# Side-chain replacements in a minibinder against an OmpR/PhoB-type domain

A helical methionine, closely flanked by lysines and arginines, marked the binding site on the target, an OmpR/PhoB-type domain-containing protein from Enterobacterales. The binder was a helical miniprotein of 82 residues. All complexes were modelled, and all binding outcomes were predicted from them rather than measured.

Target sequence: MPFVSDELLYGYTIFHHLEYRLSTRTLINIKNGRIKRFGMTKARLFEYLLAGMDNEIVYDNDIIIHVFDDYGLRCSKSYLLSMMKKIQNAFNTVGFERYPFTRIYGKAYKIDCGSLERIYVVKPSSH

Starting binder sequence: NKEEILQELLDEDSEEDFKIFSEEDFDEALELLDEYKKEIEEELKTASGEEKERLERKKKGNEEEKEEIKSLKKRFEEWKKQ

Structure prediction before any mutation:
Amino acid sequence: MPFVSDELLYGYTIFHHLEYRLSTRTLINIKNGRIKRFGMTKARLFEYLLAGMDNEIVYDNDIIIHVFDDYGLRCSKSYLLSMMKKIQNAFNTVGFERYPFTRIYGKAYKIDCGSLERIYVVKPSSH
Amino acid sequence: NKEEILQELLDEDSEEDFKIFSEEDFDEALELLDEYKKEIEEELKTASGEEKERLERKKKGNEEEKEEIKSLKKRFEEWKKQ
């Protein structure tokens, strides 16, 4: 059904323990208060993977196109793997031991979609 | 090289890394983004349909990246005054 008012994606809860906020590009452990802010490119990558929860699998080639090529940037496979390691380290930085992405087939990531929930905020309709 | 500097700046997480950059690094990143914009605009002259839509998205992304570098440069200049 069509919406009467707009809903805006605010962020994600992760494992009912972490929150990622899109506007500030911040990963937050809501139990201990630790935070990690992401730079623009790391944020774009992380957000693409989170959005991929609907498909459960996100392929390297699609990541390279939609996170880098479509923004006029270049990405090797080795650079992608390096960036994914940095995202995983961010989870460690906020003191959380679980991680929602699993490397599969040497060419894709499986998304633990059961661990992720979208957070929406509602804005008044404008004309 | 310029591309590596641009990518490092666009992935900058915190001010603690500002010490490894110079004001010239920000200016060089902005110049490279201007060069990319010119390449996109040149391709747009002969583009239509889905190719044109893809190039318009690249152009929008280029502007967002440029604004990010400008914002980082401002924060870098403020960090230097401390």

At the start, Glu3, Gln7, Leu10 and Asp11 of binder helix 1, with Asp13 in the following loop, lay against the target around Met40, Lys42, Leu73 and Arg74. From helix 4, binder Lys58, Glu65 and Glu68 reached target residues including Asp70, Arg44 and Arg25. Each design was made from the running best, initially the starting binder, and compared with it. Replacements were carried forward only when the design ranked better.

## 1. p.Glu65Lys

The design carrying p.Glu65Lys ranked far worse. In binder helix 4, Glu65 had rested against target Met40 and Leu73 and formed a salt bridge with Arg44. The variant could not be placed reliably, but the reversed charge plausibly repelled that arginine.

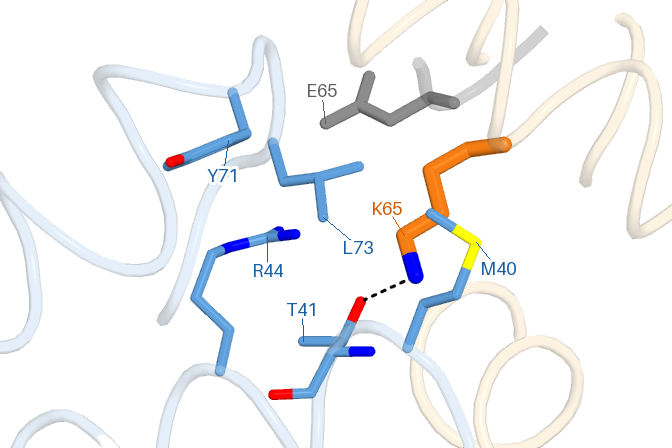
The p.Glu65Lys replacement, with the old side chain in gray, the new in orange, and target residues including Met40, Arg44 and Leu73 in blue. These views use one predicted model apiece and draw its polar contacts as dashes; a bond that most other predictions lack is treated as absent in the text.

## 2. p.Asp13Asn

With p.Asp13Asn, the binder was predicted to bind more weakly. Its loop residue Asp13 had formed salt bridges with target Lys36 and Lys42 and a hydrogen bond to the Gly39 backbone. No dependable complex emerged. Because asparagine is similar in size but neutral, the missing charge was the likely cause.

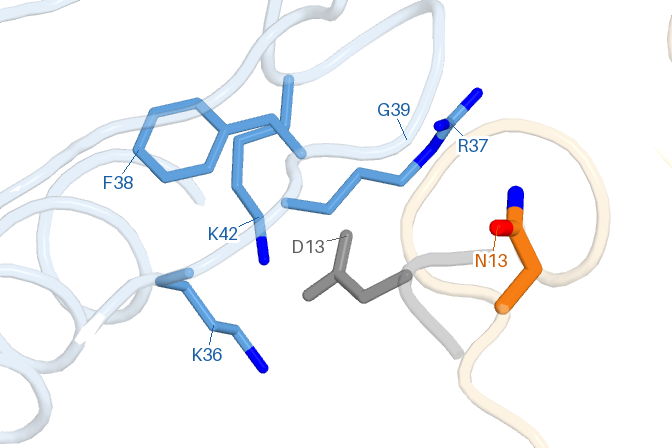
Binder p.Asp13Asn beside target Lys36, Gly39 and Lys42.

## 3. p.Leu10Phe

The p.Leu10Phe design was far inferior by the score. Leu10, in binder helix 1, had made main-chain hydrogen bonds to the backbone of target Met40 and Thr41 while its side chain lay against Leu73. A rigid ring may have disturbed this close approach, although the variant's position remained uncertain.

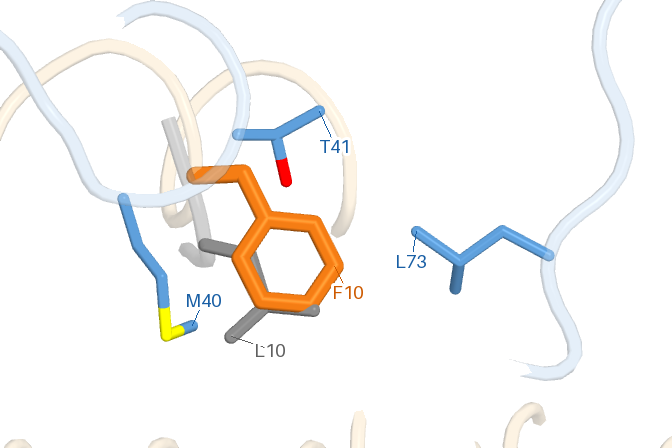
Target Met40, Thr41 and Leu73 around binder p.Leu10Phe.

## 4. p.Lys58Asn

After p.Lys58Asn, the modelled interface deteriorated sharply. Lys58 of binder helix 4 had leaned on target Asp70. Asparagine lacks both the reach of lysine and a charge suited to an acidic neighbour. Either loss could have mattered, and the variant's model was too uncertain to distinguish them.

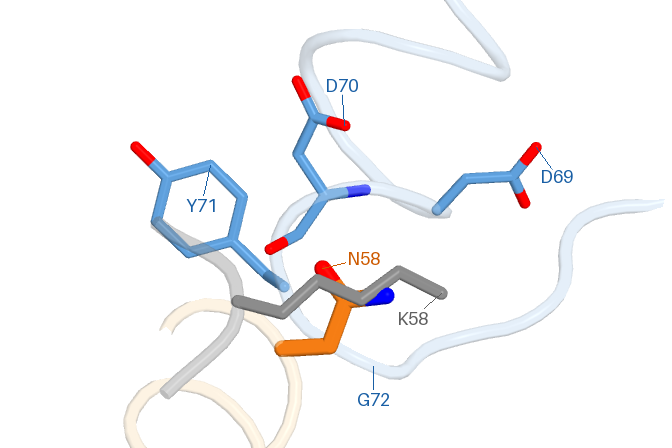
Binder p.Lys58Asn near target Asp69, Asp70 and Tyr71.

## 5. p.Gln7Asp

The replacement p.Gln7Asp led to much weaker predicted binding. From binder helix 1, Gln7 had hydrogen-bonded to the backbone of target Arg74 and contacted Tyr79. The new contacts could not be established, but aspartate, being shorter and without a side-chain donor, probably could not reproduce that bond.

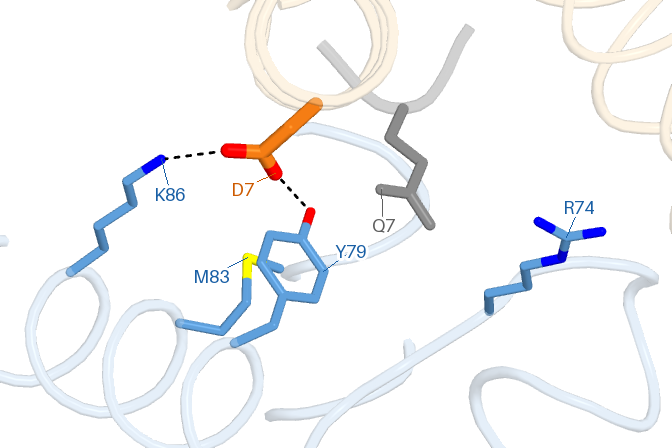
Binder p.Gln7Asp with target Arg74, Tyr79, Met83 and Lys86.

## 6. p.Asp13Gln and p.Arg75Gln

Together, p.Asp13Gln and p.Arg75Gln ranked far worse. The first removed the binder loop's charge pairing with target Lys36 and Lys42, and the second removed a helix 4 positive charge close to target Arg37. Any relief of repulsion was apparently outweighed. The design had no reliable placement, and the two effects could not be separated.

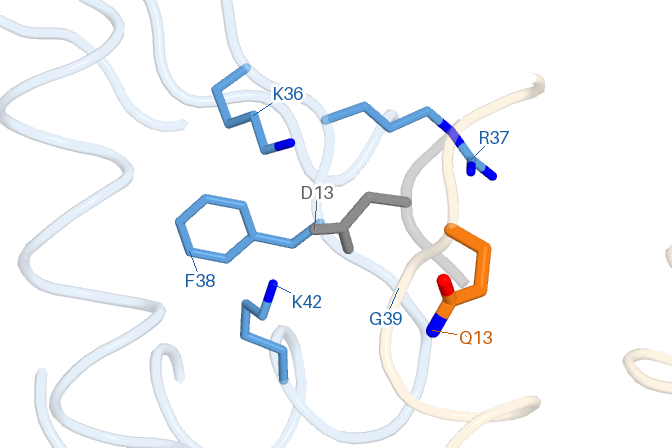
Target Lys36, Arg37, Gly39 and Lys42 beside binder p.Asp13Gln.

## 7. p.Glu64Trp

By the score, p.Glu64Trp was inferior to the running best. Glu64 in binder helix 4 had only grazed target Met40 and Tyr71. Tryptophan offered them more nonpolar surface, yet no well-defined complex resulted, perhaps because the indole was too bulky for the space.

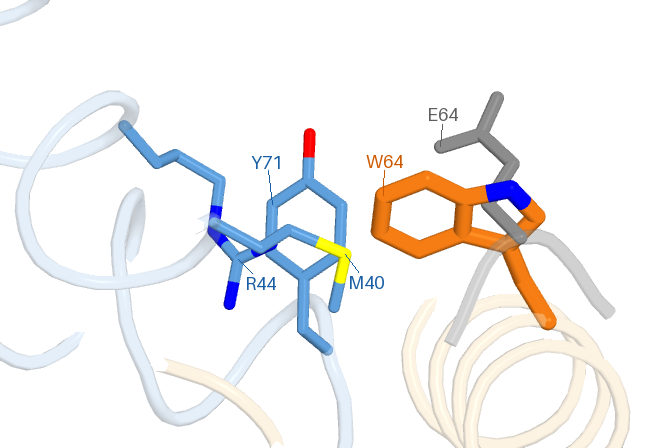
Binder p.Glu64Trp near target Met40, Arg44 and Tyr71.

## 8. p.Gln7Asp and p.Asp11Asn

Combining p.Gln7Asp with p.Asp11Asn made the modelled interface deteriorate greatly. Binder Asp11, in helix 1, had formed salt bridges with target Lys42 and Lys86, bonded to the Lys42 backbone and touched Met83. Asparagine could not supply the same charge. However, the geometry was unresolved and p.Gln7Asp had already fared very poorly alone, so the cost of neutralizing Asp11 remained unknown.

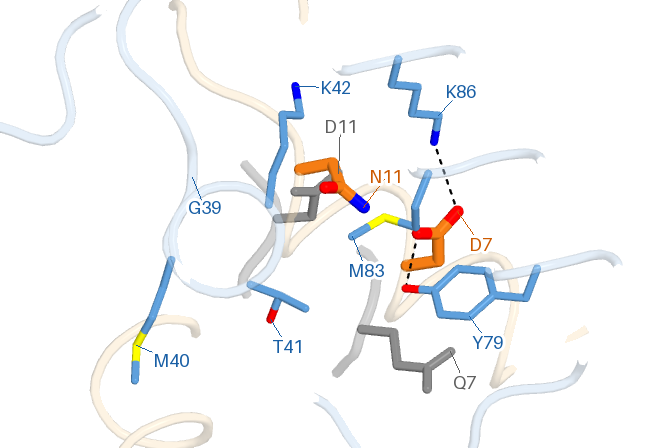
Binder p.Asp11Asn and p.Gln7Asp with target Lys42, Tyr79, Met83 and Lys86.

## 9. p.Glu65Thr

The p.Glu65Thr design ranked about level with the running best and was not kept. Threonine exchanged the glutamate's contacts with target Met40, Arg44 and Leu73 for a hydrogen bond to the Tyr71 backbone. Binder Glu3 lost its salt bridge to target Arg74, and binder Gln7 and Asp11 lost their bonds to the target backbone. These changes did not readily explain the tie, which suggested that binder position 65 need not be acidic.

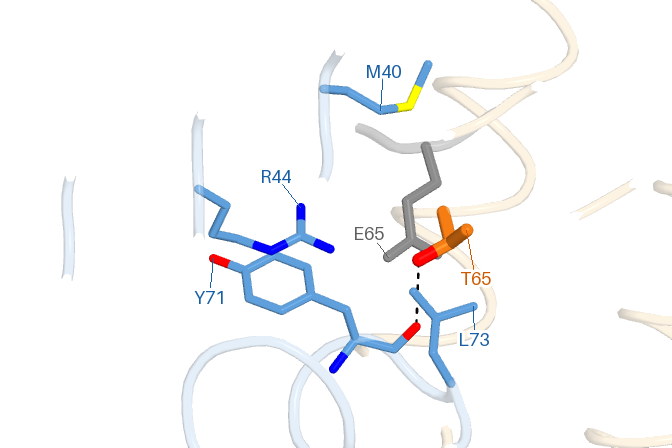
Target Met40, Arg44, Tyr71 and Leu73 around binder p.Glu65Thr.

## 10. p.Gln7Asn and p.Lys58Gln

A design with p.Gln7Asn and p.Lys58Gln was predicted to bind more weakly. Asparagine kept the amide that had reached the backbone of target Arg74, but on a shorter stem. Glutamine kept much of the lysine's length beside target Asp70, but no charge. Without a trustworthy complex, lost reach and lost attraction were both possible explanations.

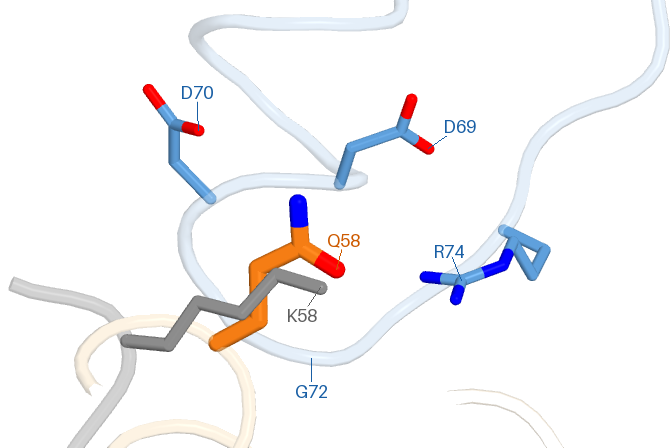
Binder p.Lys58Gln with target Asp69, Asp70, Gly72 and Arg74.

## 11. p.Asp11Pro and p.Glu64Leu

The pair p.Asp11Pro and p.Glu64Leu proved far inferior by the score. Proline removed the carboxylate that had engaged target Lys42 and Lys86 and may have distorted binder helix 1. Leucine replaced a glutamate in marginal contact with target Met40 and Tyr71. The binding mode was uncertain, and neither replacement was isolated.

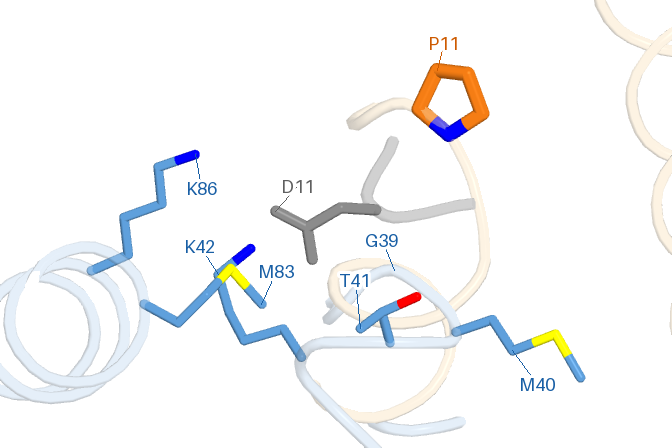
Binder p.Asp11Pro, overlaid on the earlier design's pose, near target Thr41, Lys42, Met83 and Lys86.

## 12. p.Glu65Leu

Introducing p.Glu65Leu gave a design that ranked far worse. Leucine was chemically suited to target Met40 and Leu73, the glutamate's nonpolar neighbours, but could not keep the salt bridge to Arg44. In this background it apparently gained too little in return, though there was no credible placement to confirm this.

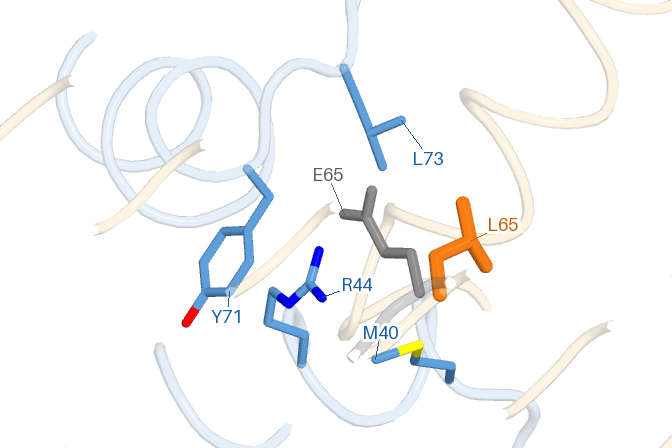
Binder p.Glu65Leu, superimposed on the earlier design's pose, with target Met40, Arg44, Tyr71 and Leu73.

## 13. p.Gln7Asp and p.Glu68Met

With p.Gln7Asp and p.Glu68Met, predicted binding was much weaker. Glu68 of binder helix 4 had paired with target Arg25 and lain against Met40, and methionine could have preserved only the nonpolar contact. The complex was poorly defined, and the known penalty of p.Gln7Asp obscured any effect of the methionine.

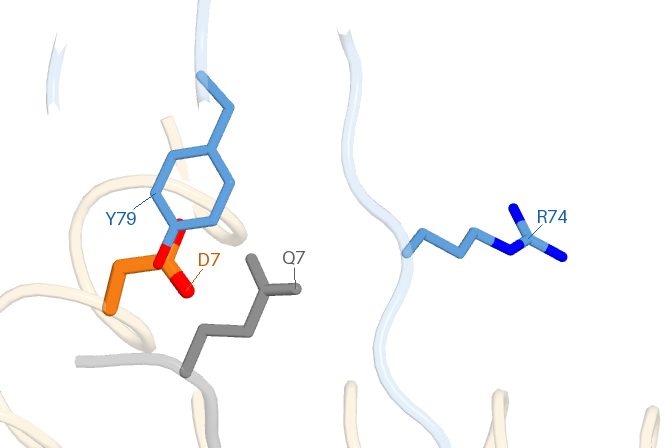
Binder p.Gln7Asp beside target Arg74 and Tyr79.

## 14. p.Glu64Leu and p.Glu65Leu

With p.Glu64Leu and p.Glu65Leu, the modelled interface improved greatly, and this design became the running best. Binder Leu64 settled against target Tyr71, which the glutamate had only brushed. Binder Leu65 gave up the salt bridge to target Arg44 but contacted Met40, Tyr71 and Leu73. New salt bridges joined binder Glu12 to target Arg37 and binder Arg57 to target Asp70.

Since p.Glu65Leu alone had ranked far worse, its effect depended on its neighbour. The adjacent leucines probably formed a continuous nonpolar surface over the target's hydrophobic patch, with no carboxylate left at position 64 to interrupt it. Leu64 was never tested alone.

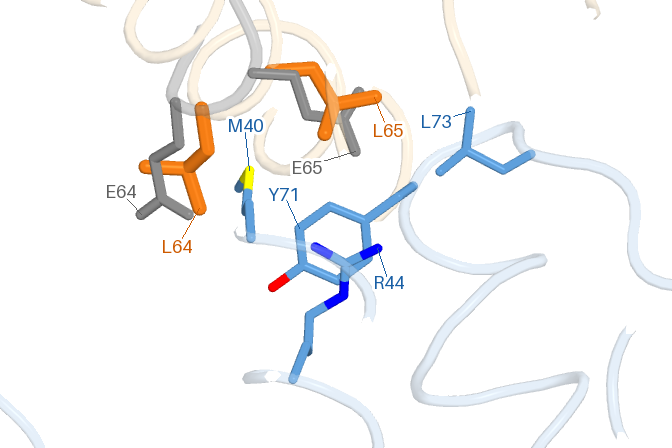
Binder p.Glu64Leu and p.Glu65Leu with target Met40, Arg44, Tyr71 and Leu73.

## 15. p.Glu12Leu

The p.Glu12Leu design was predicted to bind much more tightly and became the running best. In the binder loop, Glu12 had held target Arg37 through a salt bridge and a backbone hydrogen bond, whereas Leu12 merely skimmed target Phe38 and Gly39. Target Thr41 gained a hydrogen bond with the backbone of binder Leu10 and contact with binder Asp11, which let go of target Met83 and Lys86. The benefit may therefore have come from reseating the neighbouring residues, as leucine's own contacts explained little.

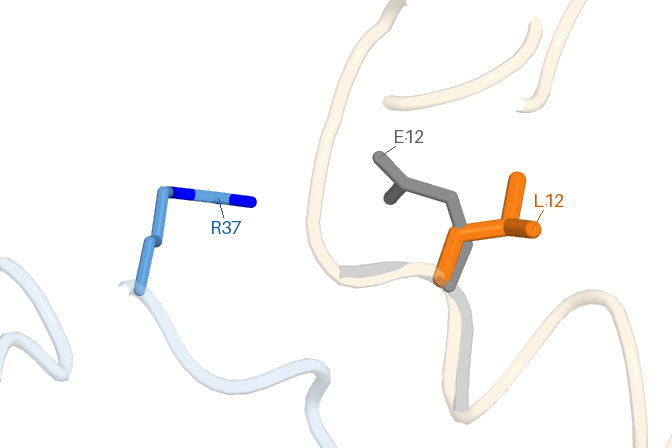
Binder p.Glu12Leu next to target Arg37.

## 16. p.Leu64Tyr

The design with p.Leu64Tyr ranked worse and was set aside. Tyrosine maintained contact with target Tyr71 and added a hydrogen bond to Arg25. However, binder Leu65 came away from target Met40, and binder Gln7 lost its bond to the target Arg74 backbone. As with tryptophan earlier, a large aromatic residue seemed to fit this position poorly.

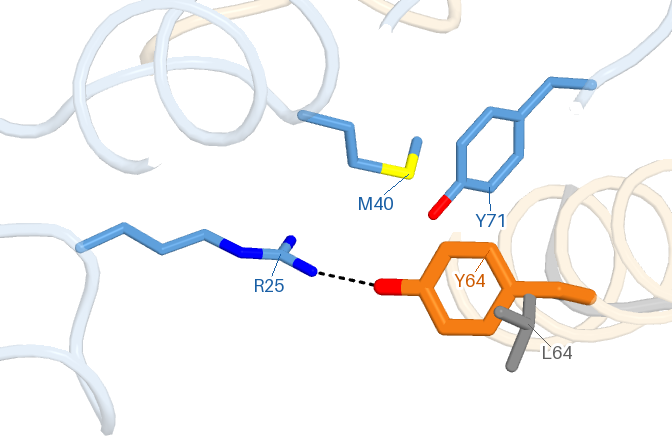
Target Arg25, Met40 and Tyr71 around binder p.Leu64Tyr.

## 17. p.Gly61Phe

Following p.Gly61Phe, the modelled interface deteriorated markedly. Gly61 in binder helix 4 had scarcely met target Asp70 and Tyr71, and the new ring lay against that tyrosine. Other gains included a salt bridge from binder Glu8 to target Lys86. Against this, binder Leu10 lost its backbone bond to target Met40, binder Asp13 its packing against target Lys36, and binder Arg57 its salt bridge to target Asp70. The added bulk probably shifted the binder across the site.

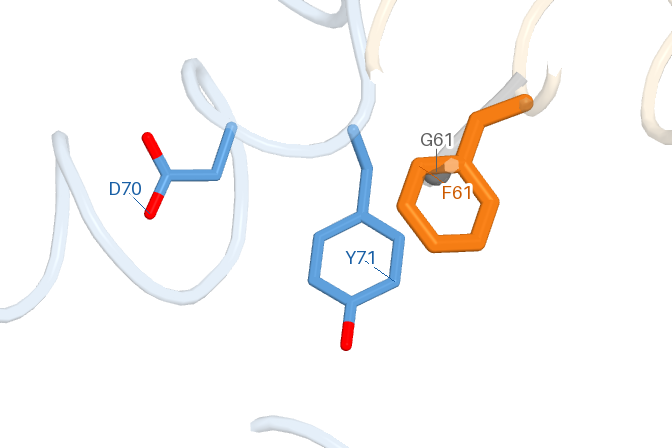
Binder p.Gly61Phe beside target Asp70 and Tyr71.

## 18. p.Leu10His

The replacement p.Leu10His was far inferior by the score. Histidine contacted target Met40, Thr41 and Leu73 and hydrogen-bonded to Thr41, while other helix 1 residues gained packing. Yet the main-chain bond to target Met40 disappeared, and binder Leu65 parted from target Tyr71. Taken with the phenylalanine result, this suggested that a ring here upset the close fit, despite the added contacts.

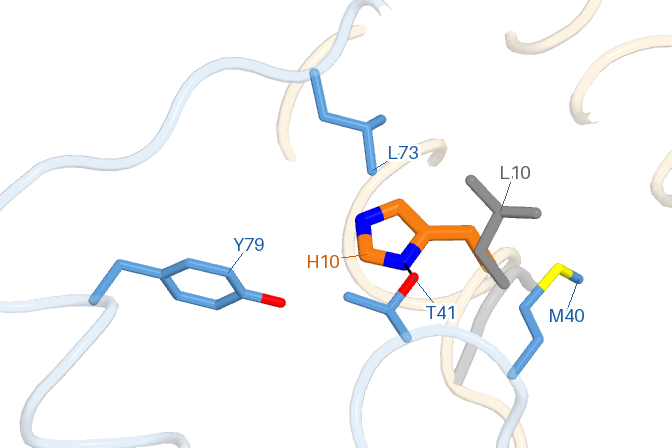
Binder p.Leu10His among target Met40, Thr41, Leu73 and Tyr79.

## 19. p.Gln7Leu

A binder carrying p.Gln7Leu was predicted to bind far more weakly. Leucine rested on target Tyr79 but could not replace the glutamine's hydrogen bond to the Arg74 backbone. Binder Lys58 gained contact with target Asp69, while binder Leu64 lost target Tyr71. In line with the aspartate and asparagine designs, position 7 appeared to need both length and an amide.

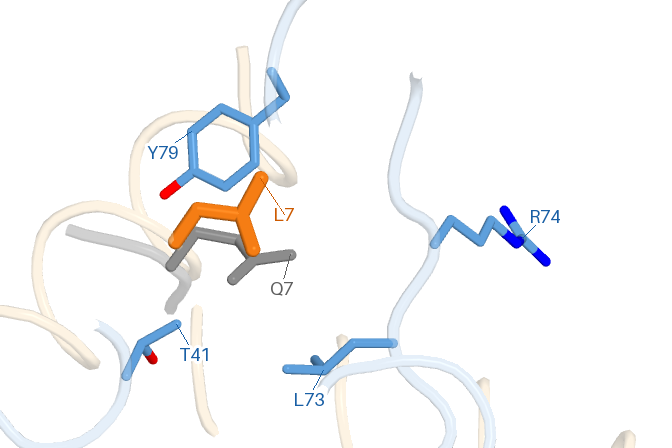
Binder p.Gln7Leu with target Thr41, Leu73, Arg74 and Tyr79.

## The overall best design

Design 15, carrying p.Glu12Leu, p.Glu64Leu and p.Glu65Leu, was the overall best. It ranked far better than the starting binder, and its interface was predicted with confidence.

Final binder sequence: NKEEILQELLDLDSEEDFKIFSEEDFDEALELLDEYKKEIEEELKTASGEEKERLERKKKGNELLKEEIKSLKKRFEEWKKQ

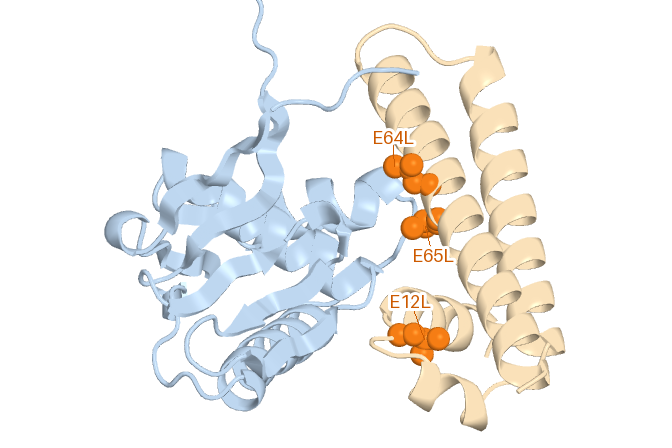
The whole final complex, with the target in pale blue, the binder in pale orange and the side chains that differ from the start as orange spheres.

## What the predictions favored for this target

Along binder helix 1 and its loop, the predictions favored close bonding to the target backbone: glutamine at position 7 for target Arg74, leucine at 10 for target Met40 and Thr41, and aspartates at 11 and 13, which also met the charges of target Lys42 and Lys36. The case for Asp11 rested on its contacts and on combined replacements. At binder position 12, leucine was preferred to a salt-bridging glutamate.

On helix 4, they favored leucines at 64 and 65 together, covering target Met40, Tyr71 and Leu73, with glycine retained at 61. Complementary charges surrounded this patch, with binder Arg57 and Lys58 at target Asp70, binder Glu68 at target Arg25 and, from helix 1, binder Glu3 at target Arg74. Of these, only Lys58 was replaced on its own.

The predictions disfavored rings at binder positions 10, 61 and 64, shorter or nonpolar side chains at 7, and neutral amides at 13 and 58. At 65, they disfavored lysine, and also leucine while glutamate remained at 64. Added contacts were generally no advantage when they disturbed the backbone pairing or the packing of the helix 4 leucines.